Engineer: What are we starting from, and how does it sit?

The target, an HTH hxlR-type domain-containing protein from Streptomycetaceae: MEVISGKWKVLVLWALRDQARRFGDLRRQVPGVSEKVLIQQLRELEADGIVLRETYDEAPLRVEYSLTEDGLALELALRPLGAWGRGRLPVQASDAS

The starting antibody Fv: VH: DVKLVESGGGLVKLGGSLKLSCAASGFDFRLSRLSWVRQTPEKRLELVAVILQQYDETYYPDTVKGRFTISRDNAQNTLYLQMSSLKSEDTALYYCARIVYIPGYGVWYWGQGTTLTVSS VL: DVVMTQTPLSLPVSLGDQASISCRSSQSLLDDYGDNKLHWYLQKPGQSPKLLIYKGSNRASGVPDRFSGSGSGTDFTLKISRVEAEDLGVYFCSQVLTPLVTFGGGTKLEIK

Structure prediction before any mutation:
Amino acid sequence: MEVISGKWKVLVLWALRDQARRFGDLRRQVPGVSEKVLIQQLRELEADGIVLRETYDEAPLRVEYSLTEDGLALELALRPLGAWGRGRLPVQASDAS
Amino acid sequence: DVKLVESGGGLVKLGGSLKLSCAASGFDFRLSRLSWVRQTPEKRLELVAVILQQYDETYYPDTVKGRFTISRDNAQNTLYLQMSSLKSEDTALYYCARIVYIPGYGVWYWGQGTTLTVSS
Amino acid sequence: DVVMTQTPLSLPVSLGDQASISCRSSQSLLDDYGDNKLHWYLQKPGQSPKLLIYKGSNRASGVPDRFSGSGSGTDFTLKISRVEAEDLGVYFCSQVLTPLVTFGGGTKLEIK
């Protein structure tokens, strides 16, 4: 549970739930996060074995973020909590659930 | 514990087709990264297909791209490798393998392998 | 595809000798966190490959300290300080920077 100590980490897990994403796309899927904060959150999630950062041999090189097996399991475990929060907090309508 | 059992290997003529299967148990199959790795008679190792843990995105090396297809059946916990247009260099021992990412590296779990021999 | 070149392909030794195996990558395997995305495996006869060294220099659990890895970027070395009979087999280096993992050609360590 230490690995989900911030709202940004939960939103990153949600954004990666069903596909890998490049940094720019991921940032668009996490409204309000600064580039600097997102980079730090991703590094922490990688260090915790939740997010995987991979390089694809293209020109230019493509770097994508995805969930590990543990990250997918964690996201599935967190889904009921997210659904509960969205349903009870009208201000969360900006989260586009 | 983790168990991976390959089957479907055999003797196939040049240009032929064959489908390999891998029965899996002991882990959450649908959330796993899975692959086929072959070992030639010269003992060279080559990953020939990988299917990622999300939306079944797949990757192949140029040596087999267009000829090999990896897929999985999450209901039956079975991984497949469909091979076509087989060449003599495809002769190898084919392993089913699972990759689990721990912080900083991946841990591989290997099956025992099934042998494909391509003859003229 | 990232090409891994491994030398020598055959390494005959006497028990107790030091052994050294070289691995070169067609591109740098050093990531922006300072980690080398290179691993070493040993495949003993009749077995699947087993991890020895990860990230260029870190011994996997249960691996004796006579095994050491060094190098960075494109050039890597595996050393065995005193070869024992249980060390015989085929050694592989592998890059894990990309999802299309590639392997060196292997080094057969055998008794001369």

Analyst: All structures and outcomes here are computed predictions, untested by experiment. Numbering is sequential along each chain.

Heavy R33 and R98 form salt bridges with target E54 and E69, respectively, and heavy L31 rests on a target helix at L72, A73 and L76. Light D32 pairs with target R53, while light L97 to P99 lie along the target strand from E54 to Y56.

Engineer: What happens with heavy E57R and light Y33F together?

Analyst: Heavy E57 sits near the like-charged target E64, and light Y33 rests against target R43. This variant ranks better and becomes the working design. Heavy R57 pairs with target E64 and touches Y56, though target R62 is close. Light F33 meets target L42, R43 and R53. Turning repulsion into attraction plausibly helps, but neither substitution is isolated.

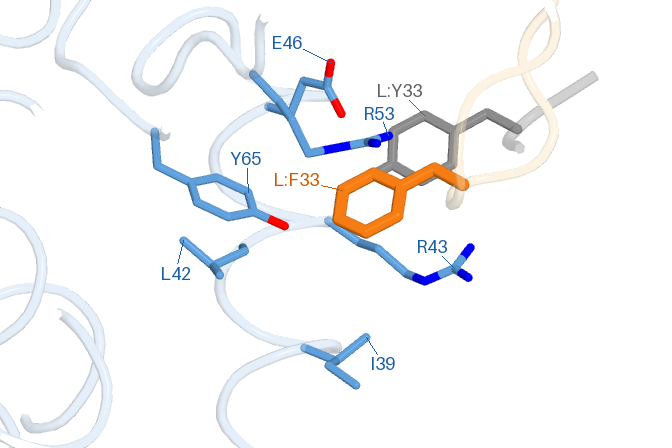
Light Y33F near target R43, E46 and R53, with the old side chain gray, the new one orange and target residues blue. Here and below, any dashes link polar atoms that lie close in one sampled model; the description keeps to bonds found in a majority of the models.

Engineer: And heavy R33I with light L97Q?

Analyst: Heavy R33 pairs with target E54, while light L97 lies against target T55, their backbones hydrogen-bonded. The variant ranks far worse. Its pose is too uncertain to read contacts from. Losing the salt bridge may matter, but either substitution could be responsible.

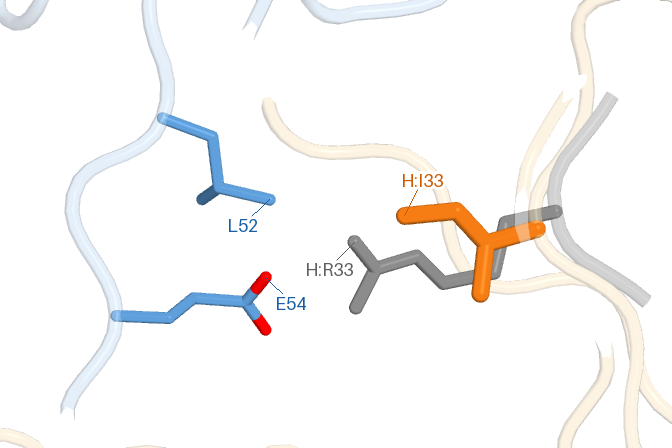
Heavy R33I, laid onto the earlier design's pose, near target L52 and E54.

Engineer: What about heavy Y101H, in CDR-H3?

Analyst: The tyrosine leans on target L52 and T68. Predicted binding is stronger with histidine, which joins the working design. It touches the same residues, so the contacts don't explain the gain. Perhaps the smaller ring fits more comfortably.

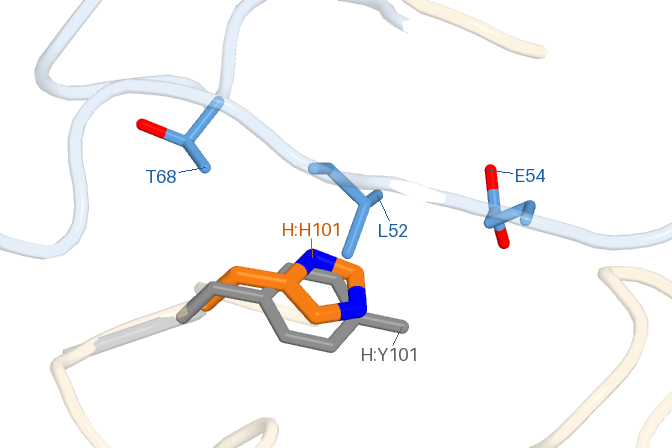
Heavy Y101H beside target L52, E54 and T68.

Engineer: How does heavy Y55T fare?

Analyst: This CDR-H2 tyrosine covers target loop residues D18 and Q19 and hydrogen-bonds to the D18 backbone. The ranking is about the same, so tyrosine stays. Threonine only grazes target D18 to A20, suggesting that the ring's contacts add little.

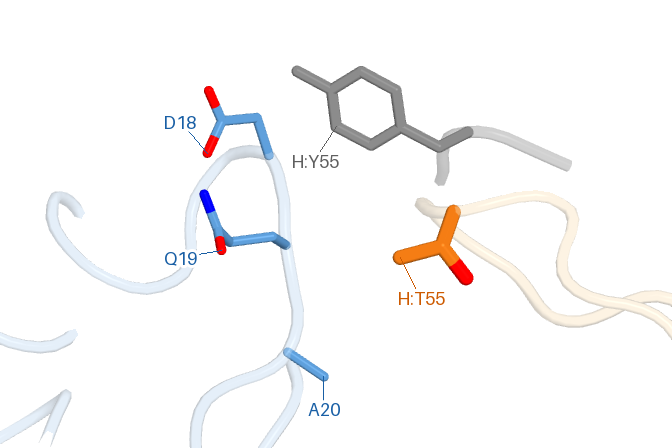
Heavy Y55T beside target D18, Q19 and A20.

Engineer: Suppose heavy L31F comes with heavy Y55E?

Analyst: The leucine sits on target L72, A73 and L76, and the tyrosine on target D18 and Q19. This pair is inferior by the score. Phenylalanine keeps the helix contacts and adds target E69, while glutamate touches target Q19 and hydrogen-bonds to the A20 backbone. Extra bulk on the helix or an acid near target D18 could be the cost.

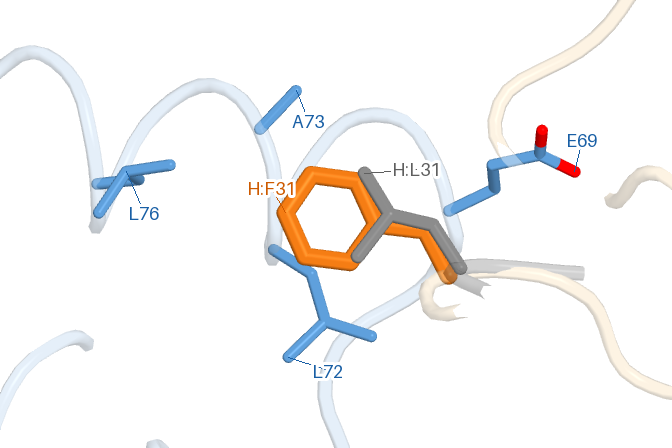
Heavy L31F against target E69, L72, A73 and L76.

Engineer: What does light D32W do?

Analyst: It replaces the CDR-L1 aspartate paired with target R53. Predicted binding is weaker. Tryptophan merely brushes target R53 and Y65, so it probably gives up a charge pair for little packing in return.

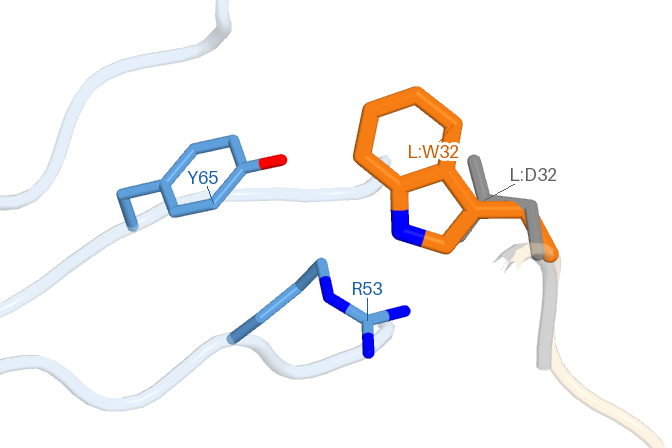
Light D32W near target R53 and Y65.

Engineer: And heavy R33Y alone?

Analyst: That removes the CDR-H1 arginine facing target E54. It ranks far worse, and the complex has no reliable placement. With nothing else changed, the arginine looks important, presumably for a salt bridge that neutral tyrosine cannot make.

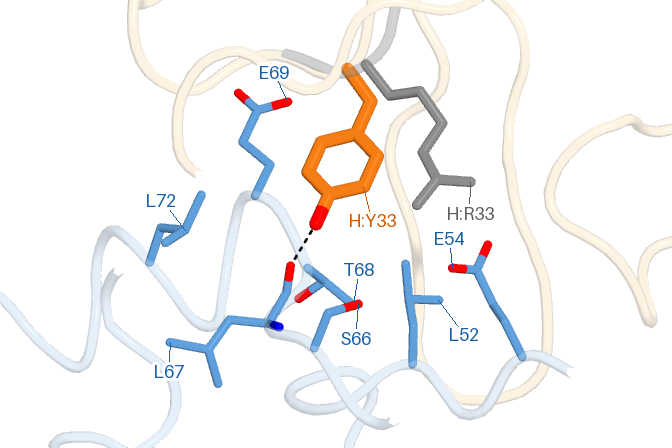
Heavy R33Y with target residues including L52, E54 and T68.

Engineer: What about light F33I plus light P99S?

Analyst: In the working design, the phenylalanine lies against target R43, E46 and R53, and the proline against target E54 and Y56. The variant is far inferior by the score. Isoleucine scarcely reaches target R53, and serine only skims the proline's partners. Lost packing is the likely cause, though each site's share is unknown.

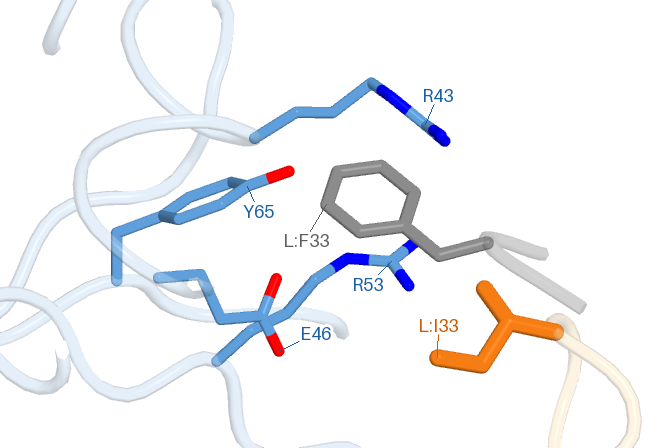
Light F33I near target R43, E46, R53 and Y65.

Engineer: How do heavy V100I and light D31Y come out?

Analyst: The valine grazes target E69. The aspartate forms a salt bridge with target R53 but lies near the acidic target E46. Together the substitutions rank worse. Isoleucine remains marginal, while tyrosine hydrogen-bonds to target E46 and rests on R53, which loses its contact with light F33. Weakened interactions around that arginine may explain it, although the heavy substitution cannot be excluded.

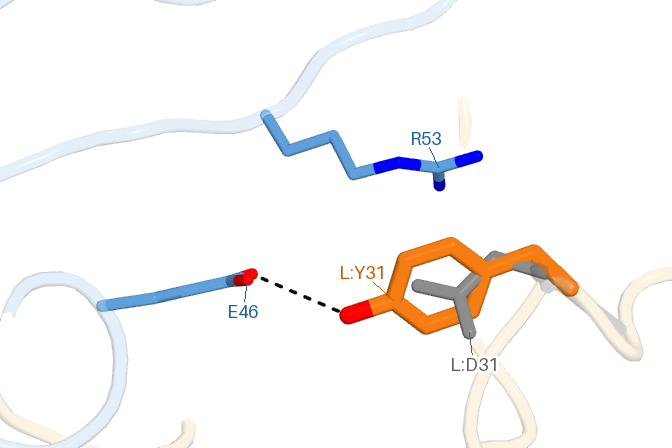
Light D31Y beside target E46 and R53.

Engineer: What if the substitution is light D32E?

Analyst: This lengthens an acid paired with target R53. Predicted binding is essentially unchanged, and aspartate stays. Glutamate keeps the salt bridge, lies against that arginine and adds a hydrogen bond to target Y65. Taken with the tryptophan result, charge seems to count more here than extra contacts.

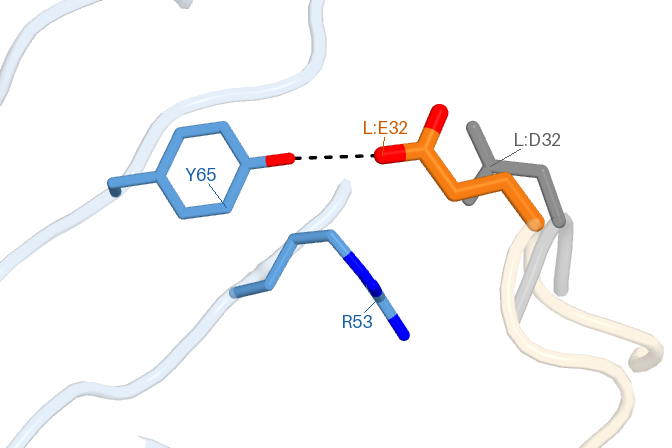
Light D32E beside target R53 and Y65.

Engineer: And heavy R33K?

Analyst: Lysine replaces the arginine paired with target E54, with the same charge. Predicted binding is far weaker, and no trustworthy pose emerges. Positive charge alone seems insufficient; the site may need arginine's reach or its flat, hydrogen-bonding guanidinium group.

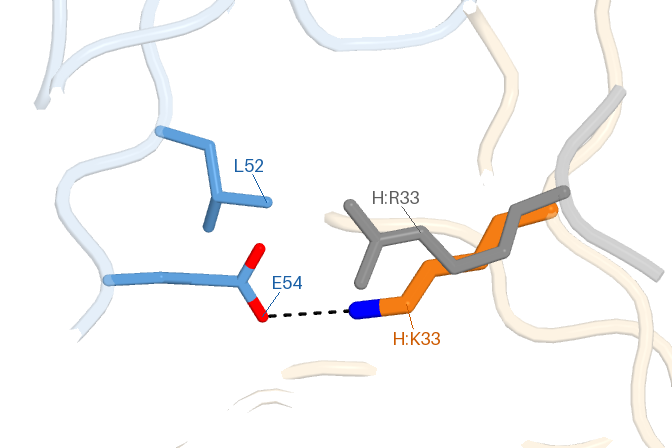
Heavy R33K near target L52 and E54.

Engineer: What comes of heavy Y55G with light F33Y?

Analyst: The heavy tyrosine contacts target D18 and Q19, and the light phenylalanine target R43, E46 and R53. This variant ranks worse. Glycine makes no lasting contact, heavy D56 engages target Q19 and A20, heavy Q54 loses target L16 and L72, and heavy L31 trades target L76 for E69. The restored light tyrosine touches target R43 and R53 and hydrogen-bonds to E46. Glycine may let CDR-H2 rearrange, but its effect cannot be separated from the reversion.

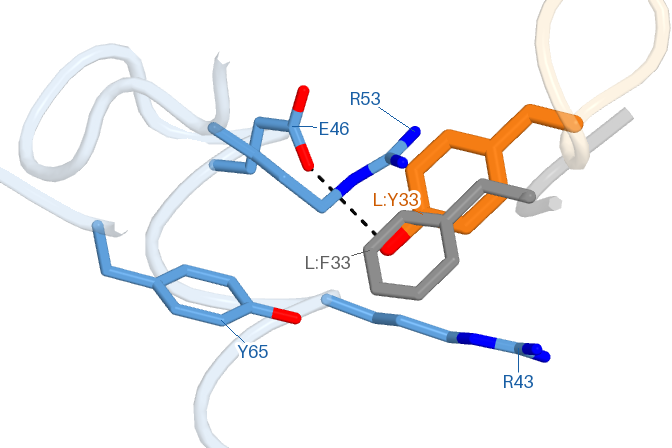
Light F33Y among target R43, E46, R53 and Y65.

Engineer: How about heavy H101S?

Analyst: The histidine rests on target L52 and T68. By the score, serine is inferior. It retains only target T68, which suggests that this position benefits from a side chain large enough to reach the leucine.

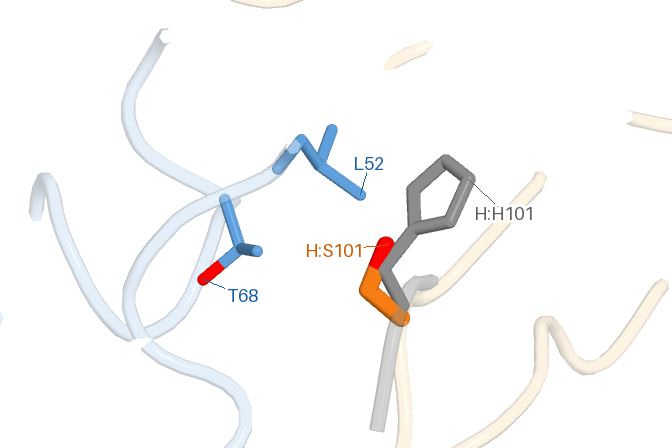
Heavy H101S beside target L52 and T68.

Engineer: What happens with heavy S32A and heavy Q54G?

Analyst: The serine hydrogen-bonds to target E69. The glutamine hydrogen-bonds to the target L16 backbone and touches L72. The variant is superior by the score, so both substitutions enter the working design. Alanine only brushes target E69, and glycine target L72, but heavy Y55 now bonds to the target L16 backbone and meets S66. Smaller residues may let the loops settle more favorably, though neither earns the credit alone.

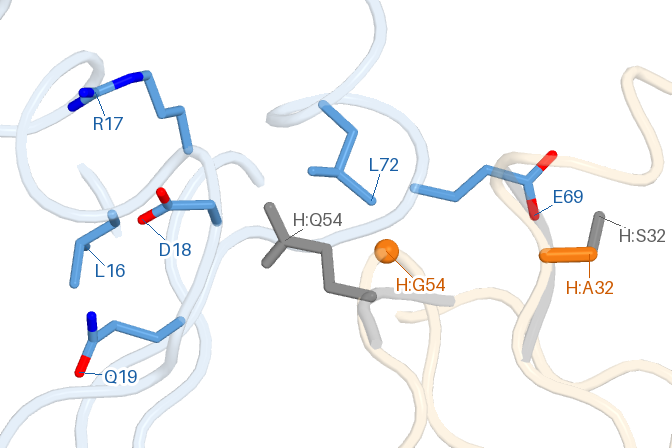
Heavy Q54G and heavy S32A with target residues including L16, E69 and L72.

Engineer: And heavy R98N?

Analyst: This CDR-H3 arginine pairs with target E69. Replacing it weakens predicted binding. Asparagine finds no stable partner, and although heavy H101 picks up hydrogen bonds to target E69, they apparently don't make up for the salt bridge.

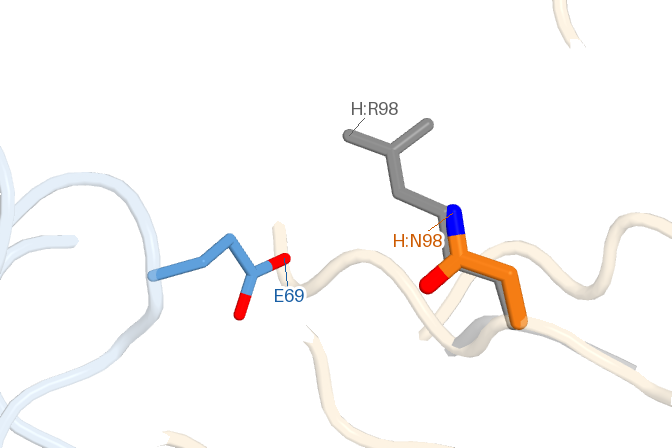
Heavy R98N near target E69.

Engineer: What does heavy Y55H give?

Analyst: The tyrosine now bonds to the target L16 backbone and covers target D18 to A20 and S66. Histidine ranks about level and is not carried forward. It touches only target Q19, so, as with threonine, the tyrosine's broader contacts appear dispensable.

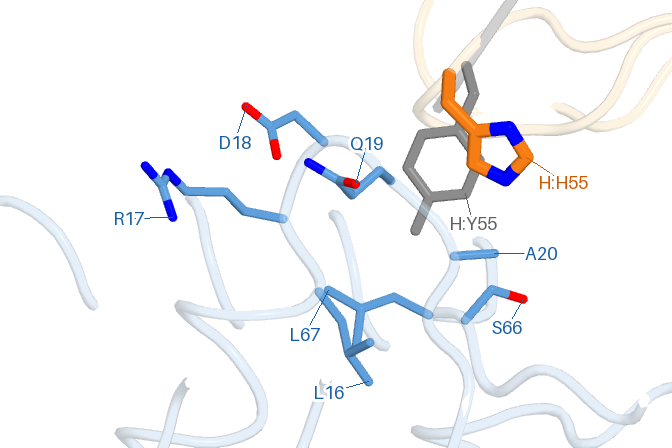
Heavy Y55H with target residues including L16, Q19 and S66.

Engineer: Which design is best overall?

Analyst: The one carrying heavy S32A, Q54G, E57R and Y101H with light Y33F. It ranks far better than the start, and its predicted interface is moderately confident.

Its sequence: VH: DVKLVESGGGLVKLGGSLKLSCAASGFDFRLARLSWVRQTPEKRLELVAVILQGYDRTYYPDTVKGRFTISRDNAQNTLYLQMSSLKSEDTALYYCARIVHIPGYGVWYWGQGTTLTVSS VL: DVVMTQTPLSLPVSLGDQASISCRSSQSLLDDFGDNKLHWYLQKPGQSPKLLIYKGSNRASGVPDRFSGSGSGTDFTLKISRVEAEDLGVYFCSQVLTPLVTFGGGTKLEIK

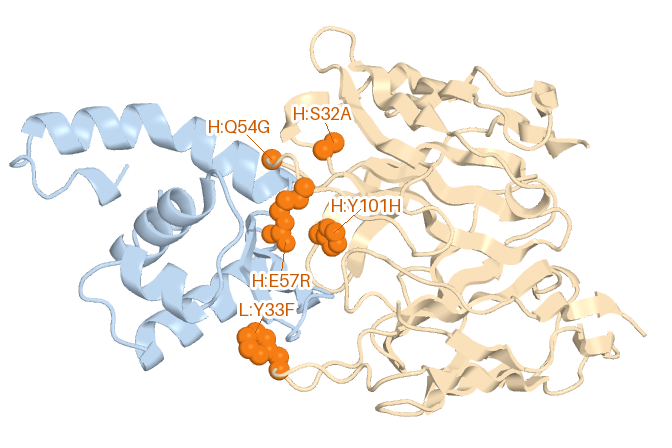
The whole final complex, with the target pale blue, the binder pale orange and side chains that differ from the start as orange spheres.

Engineer: So what does this target want from a binder?

Analyst: The predictions favor matched charges, above all arginine at heavy 33 facing target E54, then arginine at heavy 98 for target E69 and an acid at light 32 near target R53. In the final model, light D31 holds the salt bridge to that arginine. Support for it, and for heavy R57 opposite target E64, comes only from paired substitutions.

For packing, they favor histidine at heavy 101 against target L52 and T68, over tyrosine or serine. Paired variants also point, less firmly, to leucine at heavy 31 on the helix, phenylalanine at light 33, proline at light 99, and small residues at heavy 32 and 54. Heavy 55 tolerates tyrosine, threonine or histidine.

They argue against replacing heavy R33, even with lysine, against trading a salt bridge for aromatic bulk or a short neutral side chain, and against assuming that more contacts mean a better design.